Designing a minibinder for a DUF6194 domain-containing protein

The target is a DUF6194 domain-containing protein.

Target sequence: MTQDEIISFVAAMDGVLTLRPAPGDGSPDVAWGDTFFYYAPDGVVPAAAQPFATIVTKNLPGDATSRLDRPDAHRVNIAAGKEEFTRWTGRPPGGREPATTAPAADDTVVAHPVYAAAGWLAVVNPGPRTRTATAELLSTAHRLARARHERRPGPSGG

Starting binder: MSKEEKEKEWAKAFAEEIVNILKNGGLENGRYYAPSFLRGLIRNVDMTPEEVEFLLKDLEEAYEKEEDPELKEKIKKIIEIVKEKLKELKALQ

The two are predicted to dock like this:
């Protein structure tokens, strides 16, 4: 799945605002080349909101495990929630994983290297193995973000 | 494991993750359009009131043990955010 395919897929979802920082728009230079997806049906990034998914093209400071300084490398980060995190990693968010975990392989759903306890998953260079999973996880993250935005206490019959 | 034990285990892990992010300058890394990325992270994670209470206790312990004044102040700021979330969740009950 290319970055443009991911962006097109997510941008077609209801109420999605896509931000793509670029030189000359006032954004900080470390964000250039990244993509941020918000549920923002009014077209304005909420002050207290966070993106439900991102695409990053550079390693985080202090974390090069995704090896994003390769040509055309990108990592899709997805706020998938506790259930999908557990399904894909085999452990609940915050469960201990071996400290000797190898660097993330491409085209593999893994725990986010920084935000794992928060339930974020990541896929470096999504390919044939993870195309369907990446699309499903992005759809789940969108659904969760929409639910949080609506902030309705009203239970569905219950 | 019981539900309560699972909630405590997760809250401890999330508290450790938060403190590690603060140590590595996570709020100041320049990747975020929101003024406080970690504030948004905490607000977006689905938590029960019990999980938030355990998280708050773990963060308060980290605050008391922390000797670096700058990090201690950042932890205090996060504690206030978690208290706001707890109040919000209780208002939905």
């Amino acid at each position: 799945m290319t970055q443009d395919e991911i962006i097109s897929f997510v941008a077609a979802m209801d109420g999605v605002l896509t931000l793509r920082p670029a030189p000359g728009d006032g954004s900080p230079d470390v964000a250039w080349g990244d993509t941020f997806f918000y549920y923002a049906p009014d077209g304005v990034v909420p002050a207290a909101a966070q993106p439900f998914a991102t695409i990053v093209t550079k390693n985080l400071p202090g974390d090069a495990t995704s090896r994003l300084d390769r040509p055309d490398a990108h990592r899709v980060n997805i706020a998938a929630g506790k259930e999908e995190f557990t399904r894909w990693t085999g452990r609940p968010p915050g469960g201990r994983e071996p400290a000797t975990t190898a660097p993330a392989a491409d085209d593999t759903v893994v725990a986010h290297p920084v935000y794992a306890a928060a339930g974020w998953l990541a896929v470096v260079n999504p390919g044939p193995r993870t195309r369907t999973a990446t699309a499903e996880l992005l759809s789940t993250a969108h659904r969760l973000a929409r639910a949080r935005h609506e902030r309705r206490p009203g239970p569905s019959g219950g | 494991m019981s539900k309560e034990e699972k909630e405590k285990e997760w809250a401890k892990a999330f508290a450790e993750e938060i403190v590690n992010i603060l140590k590595n300058g996570g709020l100041e890394n320049g990747r975020y359009y929101a003024p406080s990325f970690l504030r948004g992270l905490i607000r977006n994670v689905d938590m029960t009131p019990e999980e938030v209470e355990f998280l708050l206790k773990d963060l308060e312990e980290a605050y008391e043990k922390e000797e670096d004044p700058e990090l201690k102040e950042k932890i205090k700021k996060i504690i206030e955010i978690v208290k706001e979330k707890l109040k919000e969740l209780k208002a939905l009950q």

All structures and binding effects described here come from computation, not from experiment.

Trial 1. Q: The starting binder is our template. What happens with A to G at position 13, P to I at 35 and E to N at 88? Only A13, in helix 1, steadily touches the target, at G94. A: The substitutions are predicted to diminish binding greatly, and no reliable complex emerges. Glycine may loosen the helix, and losing proline may relax the loop at 35, but their effects cannot be separated.

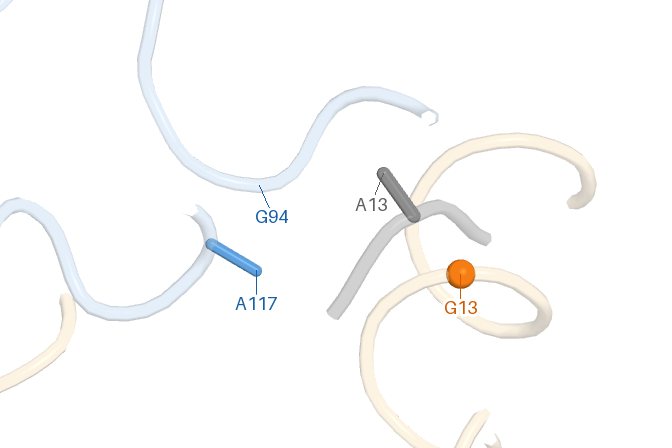
A to G at position 13 near target G94 and A117, with the old side chain gray, the new orange and target residues blue. Throughout, dashed lines are the polar contacts of just the one model drawn; the text counts only contacts that most of the models share.

Trial 2. Q: Binder F14 rests on target A117 and A118, while target K82 meets the backbone of binder D46 and forms a salt bridge with binder E51. What about F to V at position 14, D to K at 46 and E to Y at 51? A: By the model, this variant is far less likely to bind, and its placement is uncertain. Valine may fall short of the alanines, and the added positive charge may repel K82.

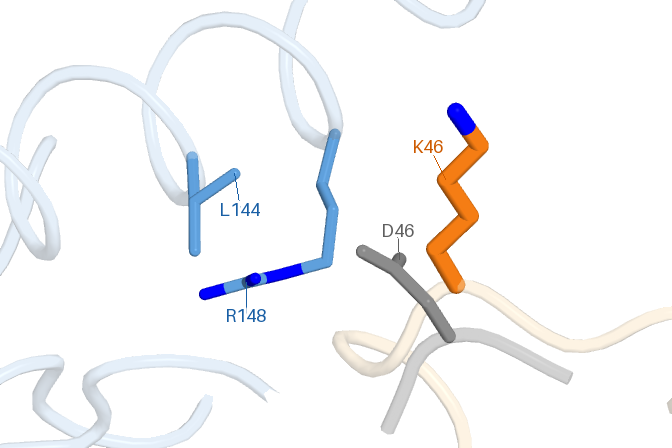
D to K at position 46, overlaid on the template's pose, with target L144 and R148.

Trial 3. Q: In helix 1, binder E17 hydrogen-bonds to the backbone of target A116, A117 and A118. In helix 2, N44 touches target Q50 and hydrogen-bonds to R148. How do E to R at position 17 and N to F at 44 fare? A: They are predicted to be severely deleterious, leaving no dependable pose. Arginine cannot accept hydrogen bonds as glutamate does, and phenylalanine may be too bulky for its polar surroundings.

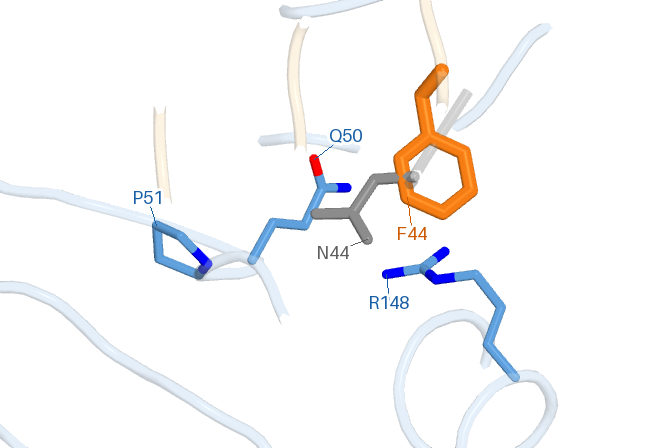
N to F at position 44, with target Q50, P51 and R148.

Trial 4. Q: Binder R43 grazes target A48, and E51, in helix 3, pairs with target K82. What follows from R to F at position 43 and E to F at 51? A: Predicted binding diminishes sharply, and the new contacts cannot be trusted. Trading two charges for oily rings may suit these probably exposed positions poorly.

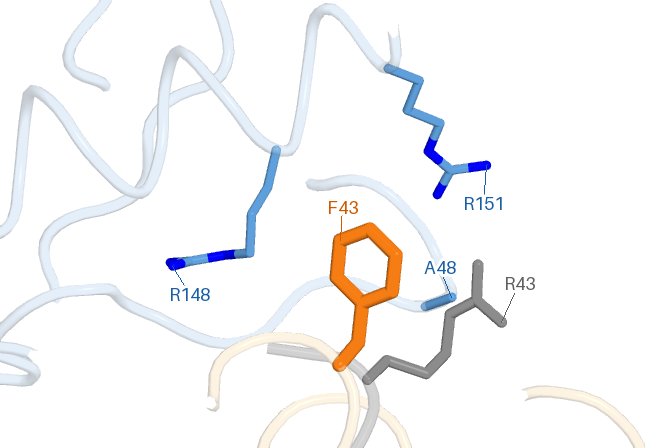
R to F at position 43, overlaid on the template's pose, with target A48, R148 and R151.

Trial 5. Q: Binder E17 holds the target backbone from A116 to A118, and G40, in helix 2, brushes target A48 and Q50. What of E to G at position 17 with G to Q at 40? A: The pair is predicted to be very harmful, with no settled binding mode. Glycine has no side chain to make those bonds, and glutamine may crowd the interface.

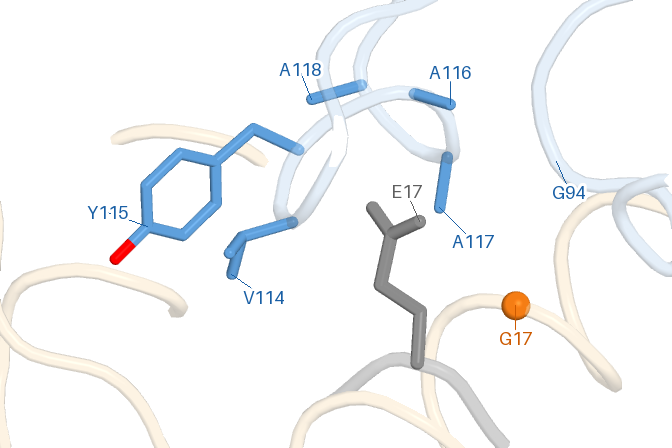
E to G at position 17, with target G94 and V114 through A118.

Trial 6. Q: Binder E9 only skims target G95, while E16 and A34 have no lasting target contact. What do we expect from E to K at positions 9 and 16, plus A to I at 34? A: The model makes binding much less likely and cannot place the binder reliably. The old contacts do not explain this, though charge reversal on helix 1 or added bulk in the loop might.

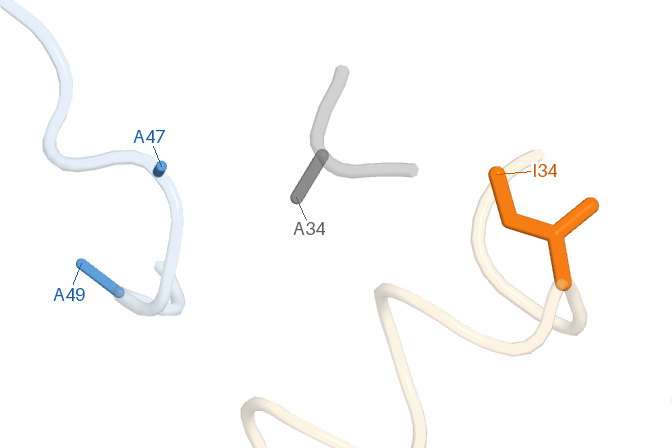
A to I at position 34, overlaid on the template's pose, with target A47 and A49.

Trial 7. Q: Binder I21, in helix 1, lies against target V114 and Y115, and N44 engages target Q50 and R148. How about I to D at position 21 and N to T at 44? A: The pair is predicted to be roughly neutral, and the template stays. D21 hydrogen-bonds to target Y115, and T44 touches only Q50. Binder F14 and E17 lose their contacts with target A118, and binder E51 loses its salt bridge. The new bond may compensate, or the lost contacts may matter little.

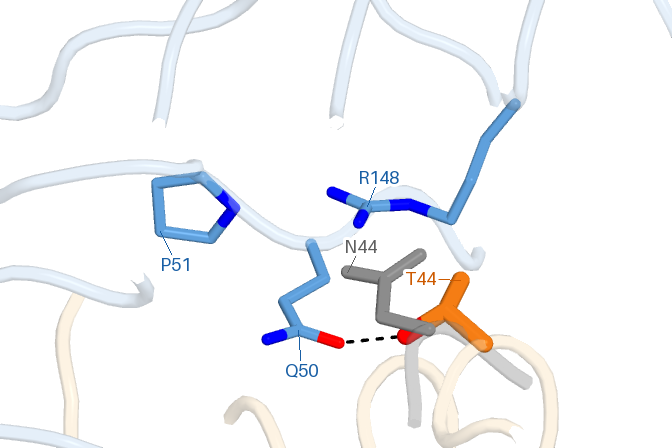
N to T at position 44, with target Q50, P51 and R148.

Trial 8. Q: Binder W10, in helix 1, leans on target K82 and P93 and hydrogen-bonds to the A117 backbone. Binder loop residues Y33 and D46 meet target F36 and K82, respectively. What comes of W to F at position 10, Y to L at 33 and D to N at 46? A: Together they are predicted to be strongly deleterious, and no convincing complex forms. Phenylalanine lacks tryptophan's ring NH, so losing the bond to A117 is one plausible cause.

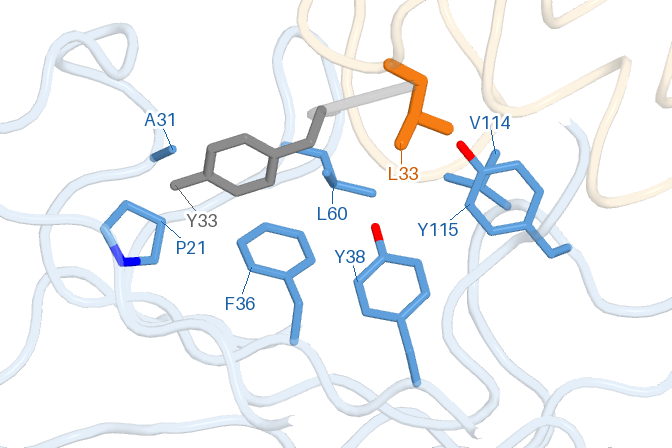
Y to L at position 33, overlaid on the template's pose, with target residues including F36, Y38 and Y115.

Trial 9. Q: Binder E9 brushes target G95, W10 contacts target K82, P93 and A117, and Y32 has no regular partner. What about E to S at position 9, W to Q at 10 and Y to H at 32? A: Binding is predicted to diminish steeply, with the pose left unresolved. Glutamine can donate a hydrogen bond, but probably cannot replace tryptophan's broad ring.

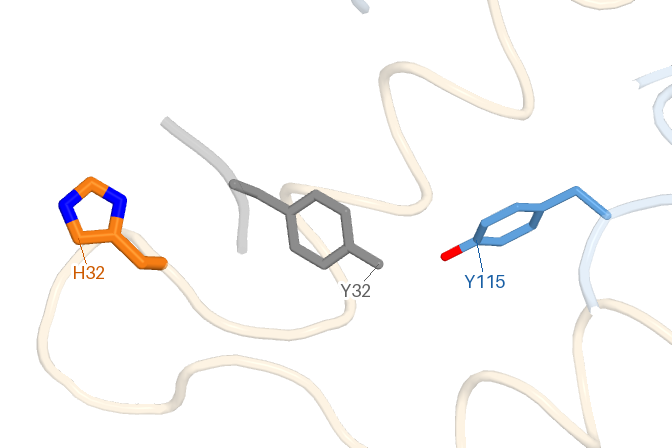
Y to H at position 32, overlaid on the template's pose, with target Y115.

Trial 10. Q: Binder W10 and F14 both meet target A117, while loop residue G30 makes no stable target contact. How do W to D at position 10, F to W at 14 and G to V at 30 fare? A: They are predicted to be highly harmful, and no trustworthy arrangement appears. Aspartate gives up the aromatic surface at 10, a larger ring may not fit at 14, and valine may strain the loop.

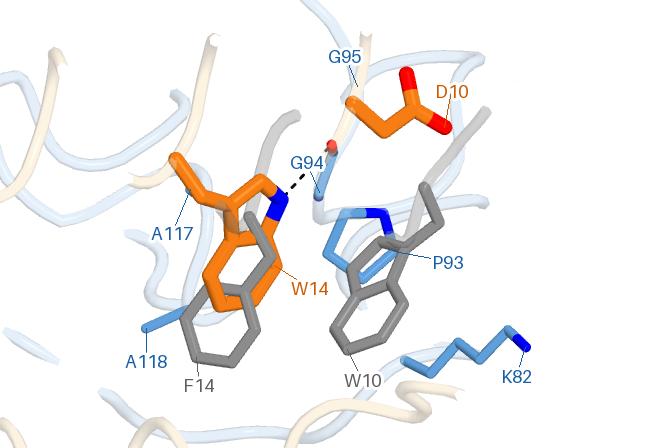
F to W at position 14 and W to D at 10, with target residues including K82, P93, A117 and A118.

Trial 11. Q: In helix 2, binder G40 skims target A48 and Q50, and L41 nestles among target Q50, Y115, A118 and W120. What happens with G to H at position 40 and L to Y at 41? A: The variant is less likely to bind, by the model. H40 touches target A48 and hydrogen-bonds to the A47 backbone, but Y41 keeps only Y115 and A118. Binder F14 and E17 also let go of A118, though that was tolerated in trial 7. The larger side chains probably fit less snugly.

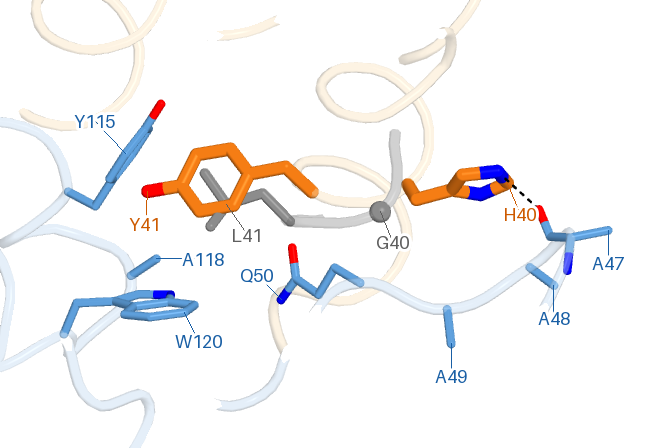
L to Y at position 41 and G to H at 40, with target A47 through Q50, Y115, A118 and W120.

Trial 12. Q: Binder N20, in helix 1, has no steady partner on the target, and loop residue V45 rests on target A118. What of N to R at position 20 and V to T at 45? A: The pair is predicted to boost binding and becomes the new template. R20 still finds no lasting contact, and T45 only grazes A118, so these contacts leave the gain unexplained.

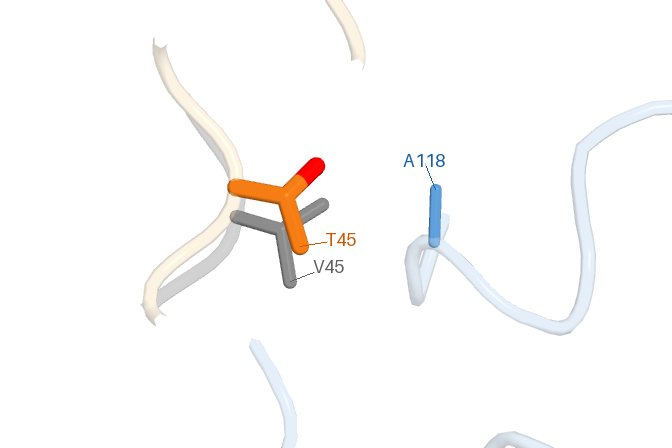
V to T at position 45, with target A118.

Trial 13. Q: In this template, binder I21 touches target V114 and Y115, and loop residue R31 touches target P28. What do I to V at position 21 and R to Y at 31 do? A: They are predicted to be harmless but bring no clear gain, so the template stands. The binder shifts, with V21 keeping only Y115, Y31 meeting target L60, and binder Y32 leaving target P21. As in trial 7, position 21 seems tolerant.

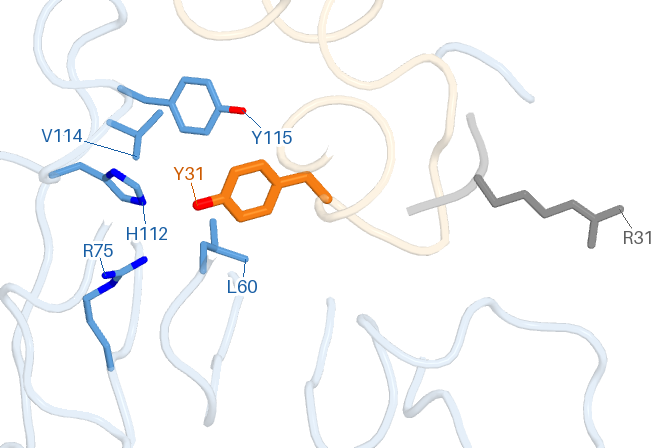
R to Y at position 31, with the template overlaid on the new pose and target residues including L60, V114 and Y115.

Trial 14. Q: Binder W10 now lies on target P93 and bonds to the A117 backbone, while T45 brushes target A118. How about W to F at position 10 with T to A at 45? A: This is predicted to be deleterious, and neither substitution is kept. F10 only skims target P93, G94 and A117, and A45 has no persistent contact. Losing tryptophan's reach and hydrogen bond is a likely cause, consistent with trials 8 to 10, although position 10 never changes alone.

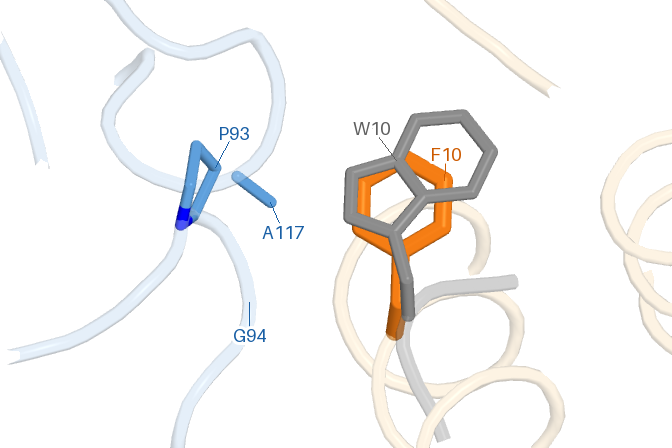
W to F at position 10, with target P93, G94 and A117.

Trial 15. Q: Binder R20 and G25, in helix 1, lack steady target contacts, and N44 sits against target Q50 and R148. What follows from R to Y at position 20, G to Y at 25 and N to D at 44? A: The set is predicted to be beneficial and is carried forward. In a shifted pose, Y20 stays unengaged, while Y25 lies against target P61 and V114 and hydrogen-bonds to the P61 backbone. D44 touches target A49, bonds to the Q50 backbone and forms a salt bridge with R148. Either new attachment could explain the gain, which comes despite binder R43 nearing the like charge of target R152.

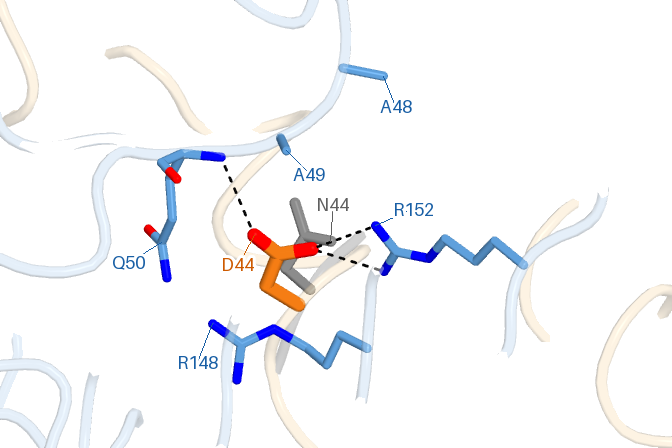
N to D at position 44, with target A48, A49, Q50, R148 and R152.

The best design comes from trial 15 and is far more likely to bind than the start, by the model. It carries N to Y at position 20, G to Y at 25, N to D at 44 and V to T at 45.

Final binder: MSKEEKEKEWAKAFAEEIVYILKNYGLENGRYYAPSFLRGLIRDTDMTPEEVEFLLKDLEEAYEKEEDPELKEKIKKIIEIVKEKLKELKALQ

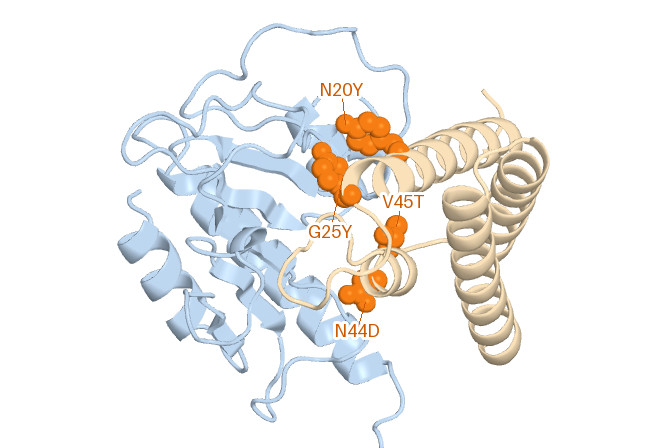
The final complex, with the target pale blue, the binder pale orange and side chains that differ from the start as orange spheres.

What does this target want? Because substitutions always come in groups, each position's role is an inference. Along binder helix 1, the predictions favor tryptophan at 10, phenylalanine at 14 and glutamate at 17, which together cover the small side chains of target A116 to A118 and bond to their backbone. Tyrosine at 25 extends the interface to target P61. Around helix 2, they favor glycine at 40, leucine at 41 and a compact polar residue at 44, with aspartate pairing with target R148. Binder D46 and E51 complement target R151 and K82, while binder positions 20, 21 and 31 appear more forgiving.

The predictions argue against shrinking binder W10, removing the acid at 17, crowding positions 40 and 41, or replacing the binder's acidic residues with basic or aromatic ones.